Interviewer: The target is gluconokinase from Elliptochloris bilobata: MLLHADPAVIVVGGVSGCGKSTVGRLLATKLRGTFYEGDEYHPPANIAKLRRGVPLTDEDRRPWLLSLQAVADNHARGAAKGKAVIACSALKRGYRRVLRGTHPPNRIAIVMLLPTNEAVQERVHARAQQGCHFMPPALLADQLATLELPPAPHDFFYGLPGAAGDRSPQENVCSILTLLARPPVQYEVF

The starting binder is: MTLLELILEFYEFKLKMAREFGELEANGASPEELEAFYRRMRREADRYRRRIRRARRRERRARR

Predicted structure:
């Protein structure tokens, strides 16, 4: 069955530094919607852990994910006007399920930016050499280990391989809009 | 193999599995075929997770 997607909310996901915020801002502008930076919704304890390079647990993430779910729900049920674009790593299927709540995948769409292995290696190497950086190499590695692909049943999202290194932010926005015009699938293959 | 190398190998495995799953769907694979693929992929993913846990324990013990 072919369905035309017209989501009220688009979550742009992926590991740290894959361009979620840049792509999300451009996408929100293109859609004349509101951009939400998911990292701004972390409680202070989470921020402190991230600065020390300590990985967040699922328990640490739960209040954060619920805050973002509330934003998404407000737009999805029409309480907030216009479309929303939310930058959120969304690495596990359980996190994606929380963000979507009771809404279908064509109402709250999730797009995961997937860097190449080479791009990840380069970024890990570069961060180790800088000495003073916001996201230490160990944290990026933990995010990659946490990432869940391919999705299980009821974990519908669009994957955009090569997005974080091979394409400009504008090219990524165009690719996202193209994906959203297609019938929903669990993961688009290249 | 270092912990980082193992995590990157697991990431490449995940990307490969996602591609193969998409190809099976595009080629009209039956629900039974898709479920069999998913079970096999999960078994290997669980093996990677155990290897990563072991590697993390080794790195913690090697530090003084």
């Amino acid at each position: 069955m072919l369905l035309h997607a017209d989501p009220a909310v688009i979550v742009v996901g992926g590991v740290s530094g894959c361009g979620k915020s840049t792509v999300g801002r451009l996408l929100a502008t293109k859609l004349r919607g509101t951009f939400y930076e998911g990292d701004e919704y972390h409680p202070p304890a989470n921020i402190a852990k991230l600065r020390r390079g300590v990985p967040l647990t699922d328990e640490d993430r739960r209040p954060w994910l619920l805050s973002l779910q509330a934003v998404a729900d407000n737009h999805a049920r029409g309480a907030a006007k216009g479309k929303a674009v939310i930058a959120c790593s969304a690495l596990k299927r359980g996190y994606r399920r929380v963000l979507r709540g009771t809404h279908p995948p064509n109402r709250i769409a999730i797009v995961m930016l997937l860097p190449t292995n080479e791009a990840v290696q380069e970024r890990v190497h570069a961060r180790a050499q800088q000495g003073c950086h916001f996201m230490p190499p160990a944290l990026l590695a933990d995010q990659l280990a946490t990432l869940e692909l391919p999705p299980a049943p009821h974990d519908f999202f669009y994957g955009l391989p090569g997005a974080a290194g091979d394409r400009s932010p504008q090219e990524n926005v165009c690719s996202i809009l193209t994906l959203l015009a297609r019938p929903p699938v669990q993961y688009e293959v290249f | 193999m270092t912990l980082l190398e193992l995590i990157l190998e697991f990431y490449e495995f995940k990307l490969k599995m996602a591609r193969e799953f998409g190809e099976l769907e595009a080629n009209g694979a039956s629900p039974e075929e898709l479920e069999a693929f998913y079970r096999r992929m999960r078994r290997e993913a669980d093996r990677y997770r155990r290897r990563i846990r072991r590697a993390r324990r080794r790195e913690r013990r090697a530090r003084r």

All structures and binding outcomes here are computed predictions, not measurements.

The binder's Glu12 hydrogen-bonds to the target's Asn117. Is the binder predicted to improve with E12Q?

Designer: It appears not; little changes. Gln12 only grazes Asn117, which suggests that the hydrogen bond contributes little.

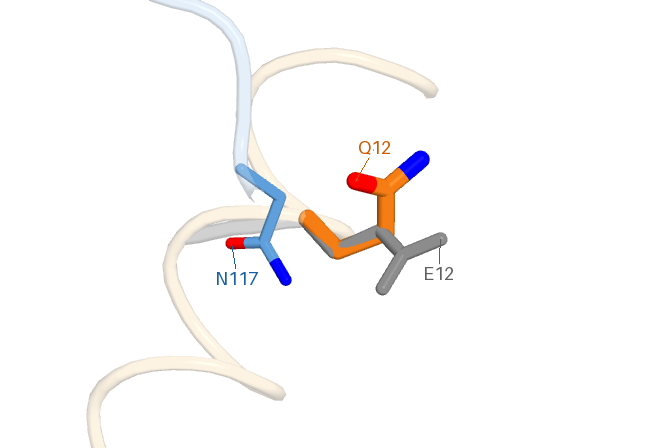
E12Q beside the target's Asn117, with the old side chain gray, the new one orange and target residues blue. Throughout, dashed lines are the polar contacts of just the one model drawn; some don't hold up in repeat predictions, and the text doesn't count them.

Interviewer: The binder's Leu6 has no stable target contact, and Met17 brushes the target's Pro150. Would L6I+M17H strengthen the modelled grip?

Designer: No, predicted binding stays roughly where it was. Ile6 makes no lasting contact either, and His17 brushes the same proline, so both positions seem peripheral.

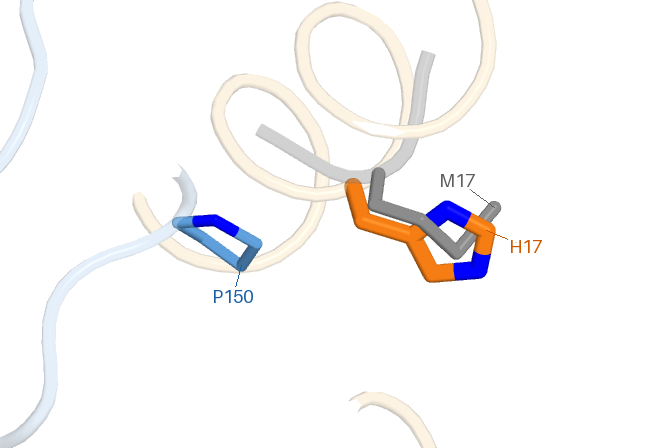
M17H beside the target's Pro150.

Interviewer: The binder's Gly22 has no regular partner on the target. Tell me whether the G22Y mutant gains or loses predicted affinity.

Designer: Neither; computed affinity is about the same. Tyr22 finds no partner despite its much greater size.

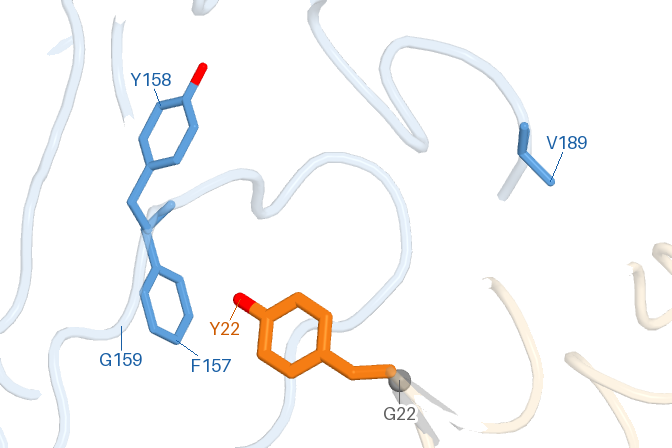
G22Y with the target's Phe157, Tyr158, Gly159 and Val189.

Interviewer: The binder's Phe21 grazes the target's Gln186. Does F21Y push predicted affinity up or down?

Designer: Neither direction, it seems. Tyr21 rests against the target's Pro151 and Gln186, but the added hydroxyl brings no evident benefit.

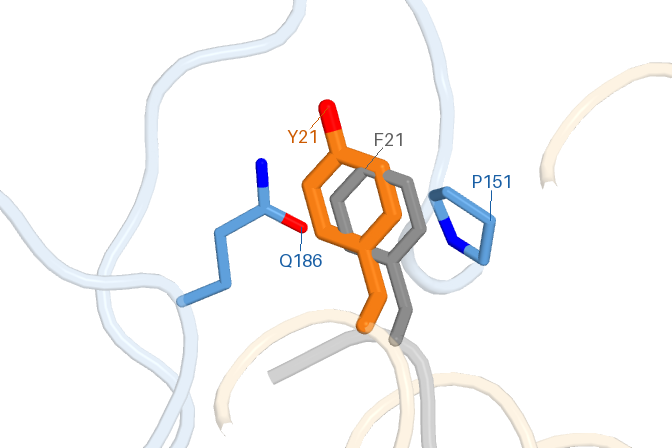
F21Y with the target's Pro151 and Gln186.

Interviewer: The binder's Tyr11 hydrogen-bonds to the backbone of the target's Pro115 and lies against that proline, Leu144 and Leu147. Phe21 still grazes Gln186. Is Y11M+F21Y modelled to bind more tightly or more loosely than the parent, the best design so far?

Designer: Far more loosely, in the prediction. Tyr21 hydrogen-bonds to Gln186, while Met11 keeps Pro115 and Leu147 but loses Leu144 and the backbone bond. F21Y alone is neutral, which points to Y11M. Methionine offers neither a broad ring for the nonpolar surface nor a hydroxyl for the backbone.

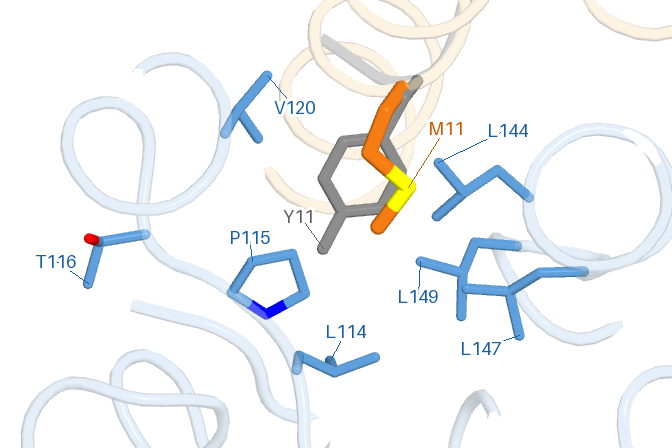
Y11M among target residues including Pro115, Leu144 and Leu147.

Interviewer: The binder's Glu23 makes no lasting target contact, and Phe21 has its light touch on the target's Gln186. What does F21Y+E23R do to predicted affinity?

Designer: Nothing meaningful; it holds steady in the model. Tyr21 now leans on the target's Tyr187, and the binder's Ala18 leaves the target's Pro150. Arg23 stays unengaged, probably why the charge reversal is tolerated.

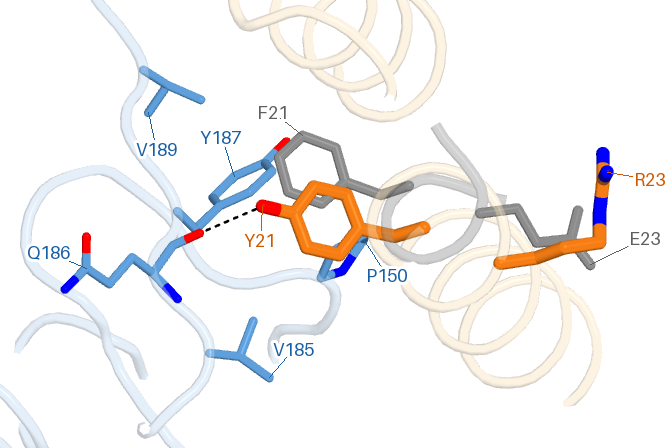
F21Y+E23R near target residues including Pro150, Gln186 and Tyr187.

Interviewer: Leu8, on the binder's first helix, sits against the target's Val120 and Gln121. Glu35, on the second, has no stable contact. Is the binder predicted to improve with L8F+E35Q?

Designer: It appears so, and this mutant becomes the parent. Phe8 covers the target's Gln121, Val124 and Leu144 and makes a backbone hydrogen bond to Asn117. The binder's Tyr11 also gains the target's Asn117 and Val120, whereas Gln35 only grazes Phe190. The larger ring plausibly fills the space between target helices better, though the substitutions are not tested separately.

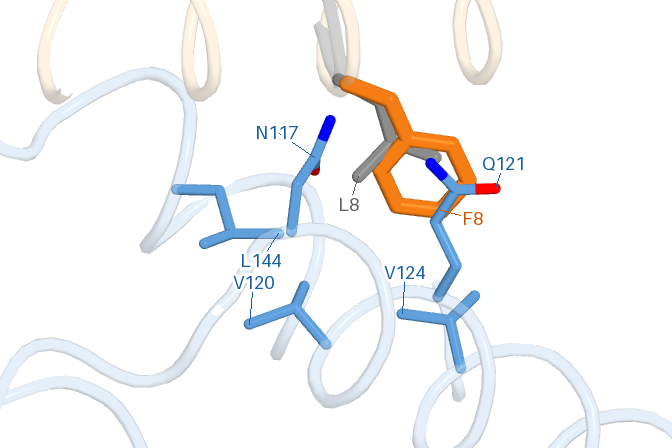
L8F with the target's Asn117, Val120, Gln121, Val124 and Leu144.

Interviewer: Phe37, on the binder's second helix, rests on the target's Pro151. Would F37R strengthen the modelled grip?

Designer: No, predicted binding stays about level. Arg37 has no persistent contact, so the ring's contact with the proline looks dispensable.

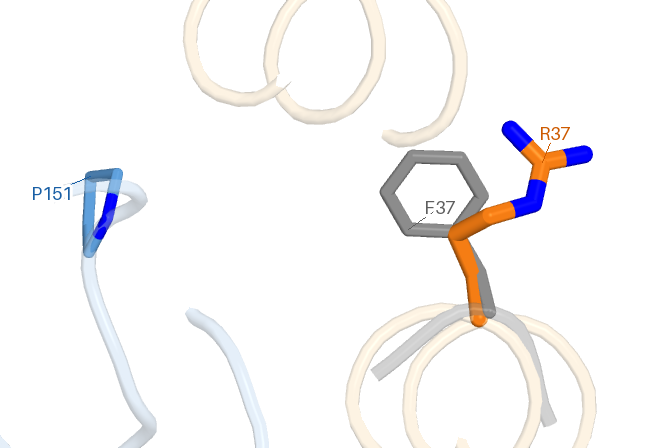
F37R beside the target's Pro151.

Interviewer: The binder's Leu15 lies against the target's Leu114, and Arg56 forms a salt bridge with the target's Asp142. Does L15P+R56K gain or lose predicted affinity?

Designer: It loses a great deal in the model. Pro15 leaves the target, and Lys56 scarcely reaches Asp142. The binder's Phe8 and Lys14 lose hydrogen bonds to the target's Asn117 and Ala145, and its Tyr38 leaves Ala152. Proline lacks the amide hydrogen a helix needs and may distort the main binding helix, but the lost salt bridge could also matter.

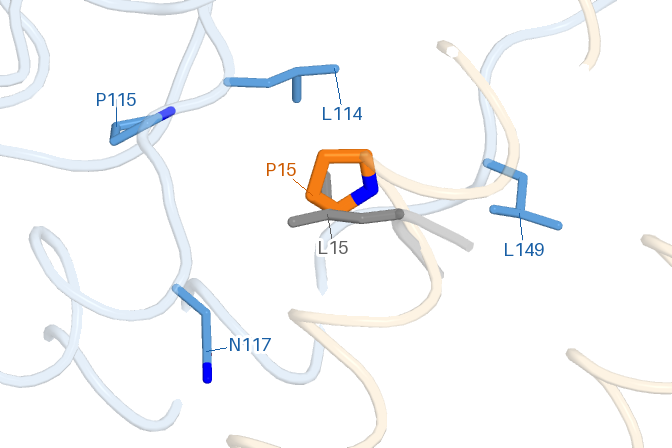
L15P with the target's Leu114, Pro115, Asn117 and Leu149.

Interviewer: The binder's Phe8 bonds to the target's Asn117 and covers Gln121, Val124 and Leu144. In this parent, Phe21 rests on the target's Pro151 and Tyr187. Does F8V+F21T push predicted affinity up or down?

Designer: Sharply down, by the prediction. Val8 contacts only the target's Val120 and Gln121, and Thr21 just brushes Pro151 and Gln186. The binder's Tyr11, Lys14 and Tyr38 lose packing too. These small, beta-branched residues cover less surface and suit helices less well, so either could be responsible.

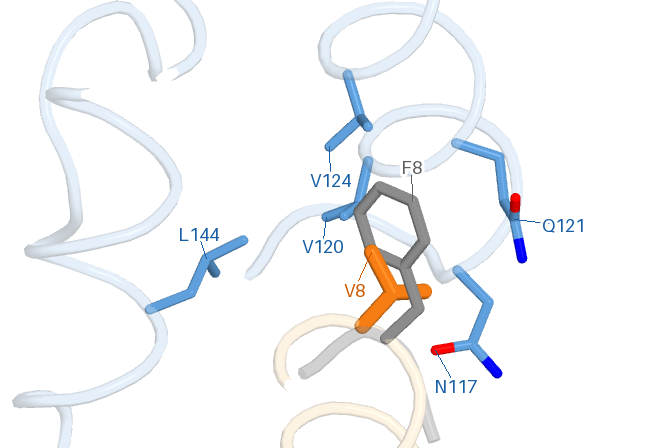
F8V with the target's Asn117, Val120, Gln121, Val124 and Leu144.

Interviewer: The binder's Glu25 grazes the target's Val185 and Tyr187, and Leu34 grazes the target's Phe190. Is E25S+L34W modelled to bind more tightly or more loosely than the parent?

Designer: Neither; it is expected to bind about as well. Ser25 settles against Val185 and Trp34 against Phe190. The binder's Phe37 gains the target's Pro150, and its Tyr38 hydrogen-bonds to the backbone of Pro151. The contacts don't explain why no gain follows.

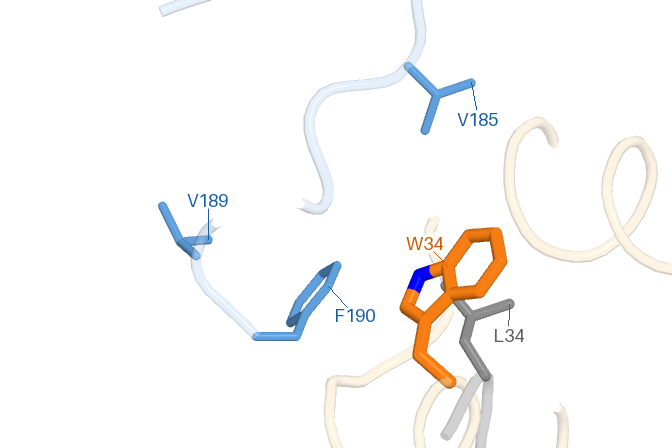
L34W with the target's Val185, Val189 and Phe190.

Interviewer: The binder's Phe10 brushes the target's Ala145, and Arg56 pairs with the target's Asp142. What does F10R+R56E do to predicted affinity?

Designer: It lowers it greatly in the model. Arg10 still brushes Ala145, but Glu56 has no partner. The binder's Glu12, Lys14 and Tyr38 lose contacts with the target's Asn117, Leu147 and Ala152, respectively. Repulsion between Glu56 and Asp142 is a plausible cause, although losing Phe10 might also unsettle the binder's fold.

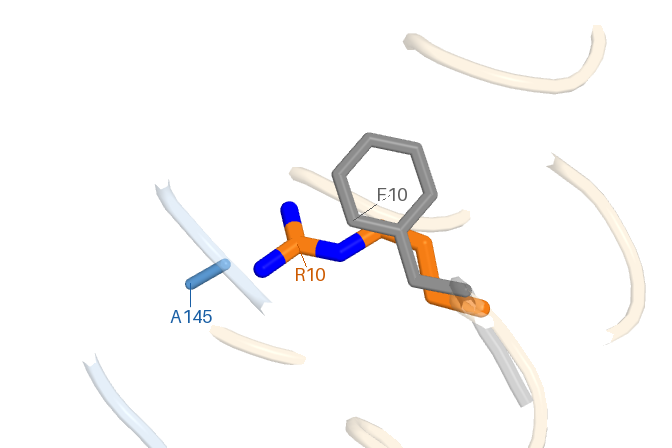
F10R beside the target's Ala145.

Interviewer: The binder's Tyr11 bonds to the backbone of the target's Pro115 and contacts that residue, Asn117, Val120, Leu144 and Leu147. Glu25 grazes the target's Val185 and Tyr187. Is the binder predicted to improve with Y11L+E25L?

Designer: It appears not; predicted binding is much worse. Leu25 rests on Tyr187, but Leu11 retains only Pro115 and Asn117, without the hydrogen bond. The binder's Leu4 also leaves the target's Val124. The substitutions aren't separated, but as with methionine, nonpolar character alone seems no replacement for tyrosine's ring and hydroxyl.

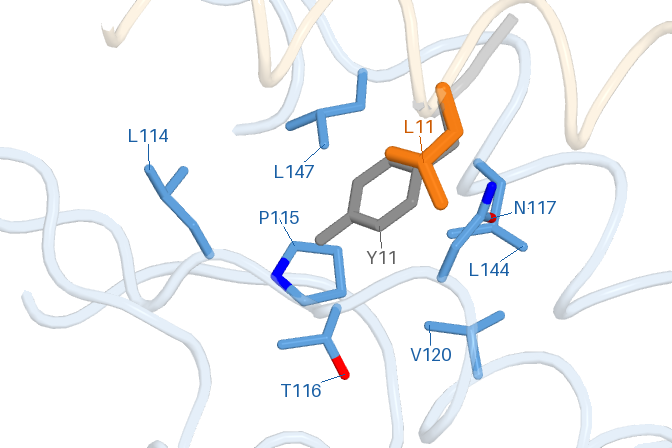
Y11L among target residues including Pro115, Asn117, Val120, Leu144 and Leu147.

Interviewer: Neither Leu3 nor Arg42 of the binder has a stable target contact. Would L3A+R42E strengthen the modelled grip?

Designer: Yes, it strengthens predicted binding, and this is the new parent. Ala3 remains unengaged, while Glu42, on the second helix, forms a salt bridge with the target's Arg93. Turning a like charge into an opposite one probably helps, though L3A may contribute.

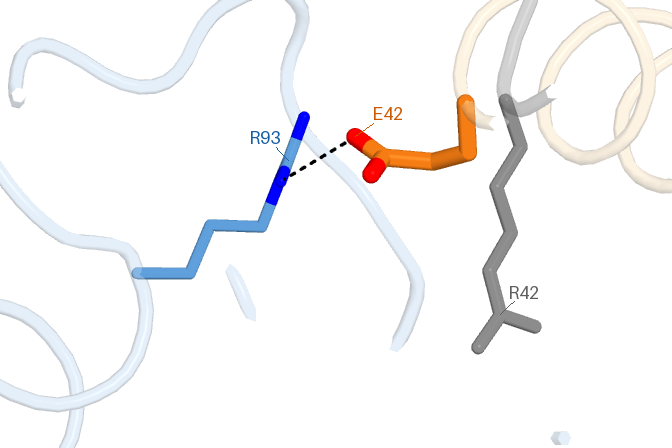
R42E beside the target's Arg93.

Interviewer: The binder's Lys14 hydrogen-bonds to the target's backbone at Leu144, Ala145 and Leu147, and lies along Leu147 and Leu149. Leu15 rests on the target's Leu114. Does K14R+L15E gain or lose predicted affinity?

Designer: It loses heavily in the model, and the binder shifts position. Arg14 lacks the Ala145 bond and the Leu147 packing, and Glu15 only skims Leu114 and nearby residues. The binder's Tyr38 gains the target's Pro151, but Leu4 loses Val124, and Phe8 loses Leu144 and its Asn117 bond. Lysine's compact tip may fit the backbone carbonyls better than arginine's, and a charge may be unwelcome beside Leu114.

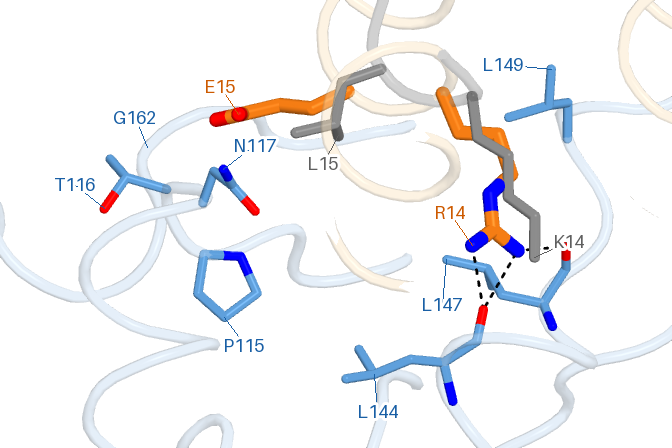
K14R+L15E among target residues including Asn117, Leu144, Leu147 and Leu149.

Interviewer: The binder's Phe21 now contacts the target's Pro150, Pro151 and Tyr187. Does F21Y push this parent's predicted affinity up or down?

Designer: Neither, it seems. Tyr21 lies against Pro150 and the target's Gln186, hydrogen-bonding to the latter. The binder's Ala18 gains Pro150 and Tyr187, and its Glu25 gains Gln186. Either ring appears to serve, perhaps because the new bond merely replaces one to water.

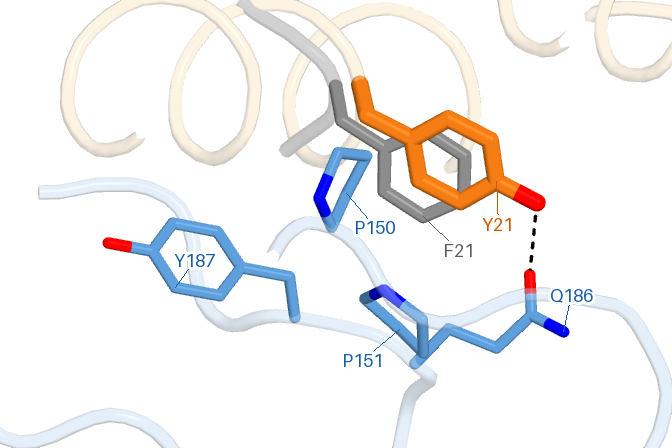
F21Y with the target's Pro150, Pro151, Gln186 and Tyr187.

Interviewer: The binder's Phe8 keeps its bond to the target's Asn117 and covers Val120, Gln121, Val124 and Leu144. Phe37 grazes the target's Pro150. Is F8M+F37I modelled to bind more tightly or more loosely than the parent?

Designer: More loosely, in the prediction. Met8 touches Asn117, Val120 and Gln121 but loses Val124, Leu144 and the hydrogen bond. Ile37 is unengaged, and the binder's Tyr11 leaves Val120. Since arginine is tolerated at position 37 in an earlier parent, the loss of Phe8 is the likelier cause.

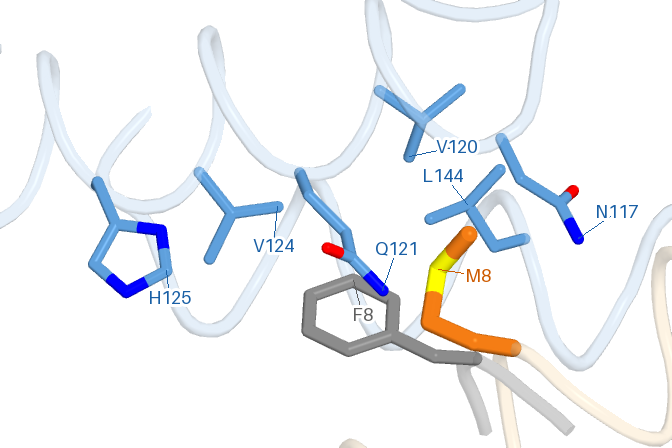
F8M among target residues including Asn117, Val120, Gln121, Val124 and Leu144.

Interviewer: Ala18, on the binder's first helix, just reaches the target's Leu149 and Pro150. What does A18M do to predicted affinity?

Designer: It raises it in the model, and the substitution is kept. Met18 nestles among the target's Leu114, Leu149, Pro150, Pro151 and Phe157, apparently filling a nonpolar hollow that alanine leaves open. The binder's Phe37 settles on Pro150, and its Tyr38 bonds to the Pro151 backbone. The gain comes even though the binder's Leu15 leaves Leu114 and its Glu42 no longer pairs with Arg93.

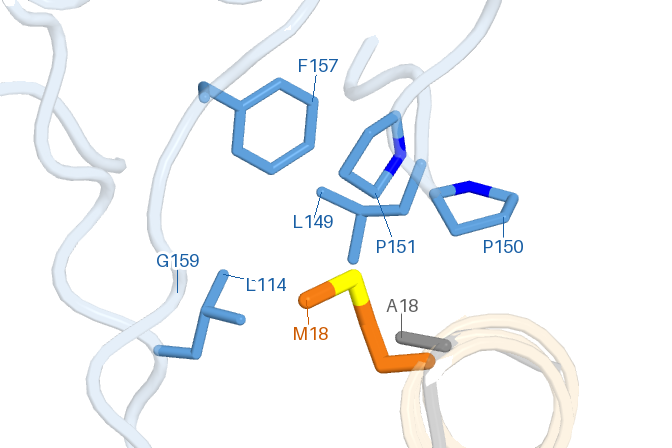
A18M among target residues including Leu114, Leu149, Pro150, Pro151 and Phe157.

Interviewer: Which design is best overall?

Designer: That last mutant, carrying L3A+L8F+A18M+E35Q+R42E. It is predicted to bind far better than the starting design, with a confidently modelled interface.

Its sequence is: MTALELIFEFYEFKLKMMREFGELEANGASPEELQAFYRRMEREADRYRRRIRRARRRERRARR

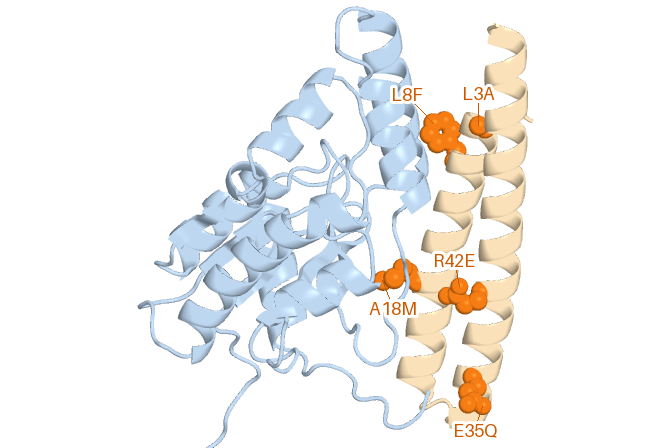
The final complex, with the target pale blue, the binder pale orange and side chains that differ from the start as orange spheres.

Interviewer: What does this target want from a binder?

Designer: The predictions favor an interface carried by the binder's first helix. Position 8 suits an aromatic ring reaching the target's Val124 and Leu144, and position 11 a tyrosine that packs while bonding to the Pro115 backbone. They favor lysine at 14 for the backbone from Leu144 to Leu147, and a long nonpolar side chain at 18 for the hollow by Leu149 and Phe157. Phenylalanine or tyrosine serves at 21.

On the second helix, they favor keeping Arg56 opposite the target's Asp142. Glu42 may help near the target's Arg93, though that salt bridge is absent from the final model. Binder positions 6, 12, 17, 22, 23 and 37 tolerate some change.

The predictions argue against giving up the rings at 8 and 11, putting proline or an acid at 15, or placing a negative charge at 56, although all these warnings come from paired substitutions.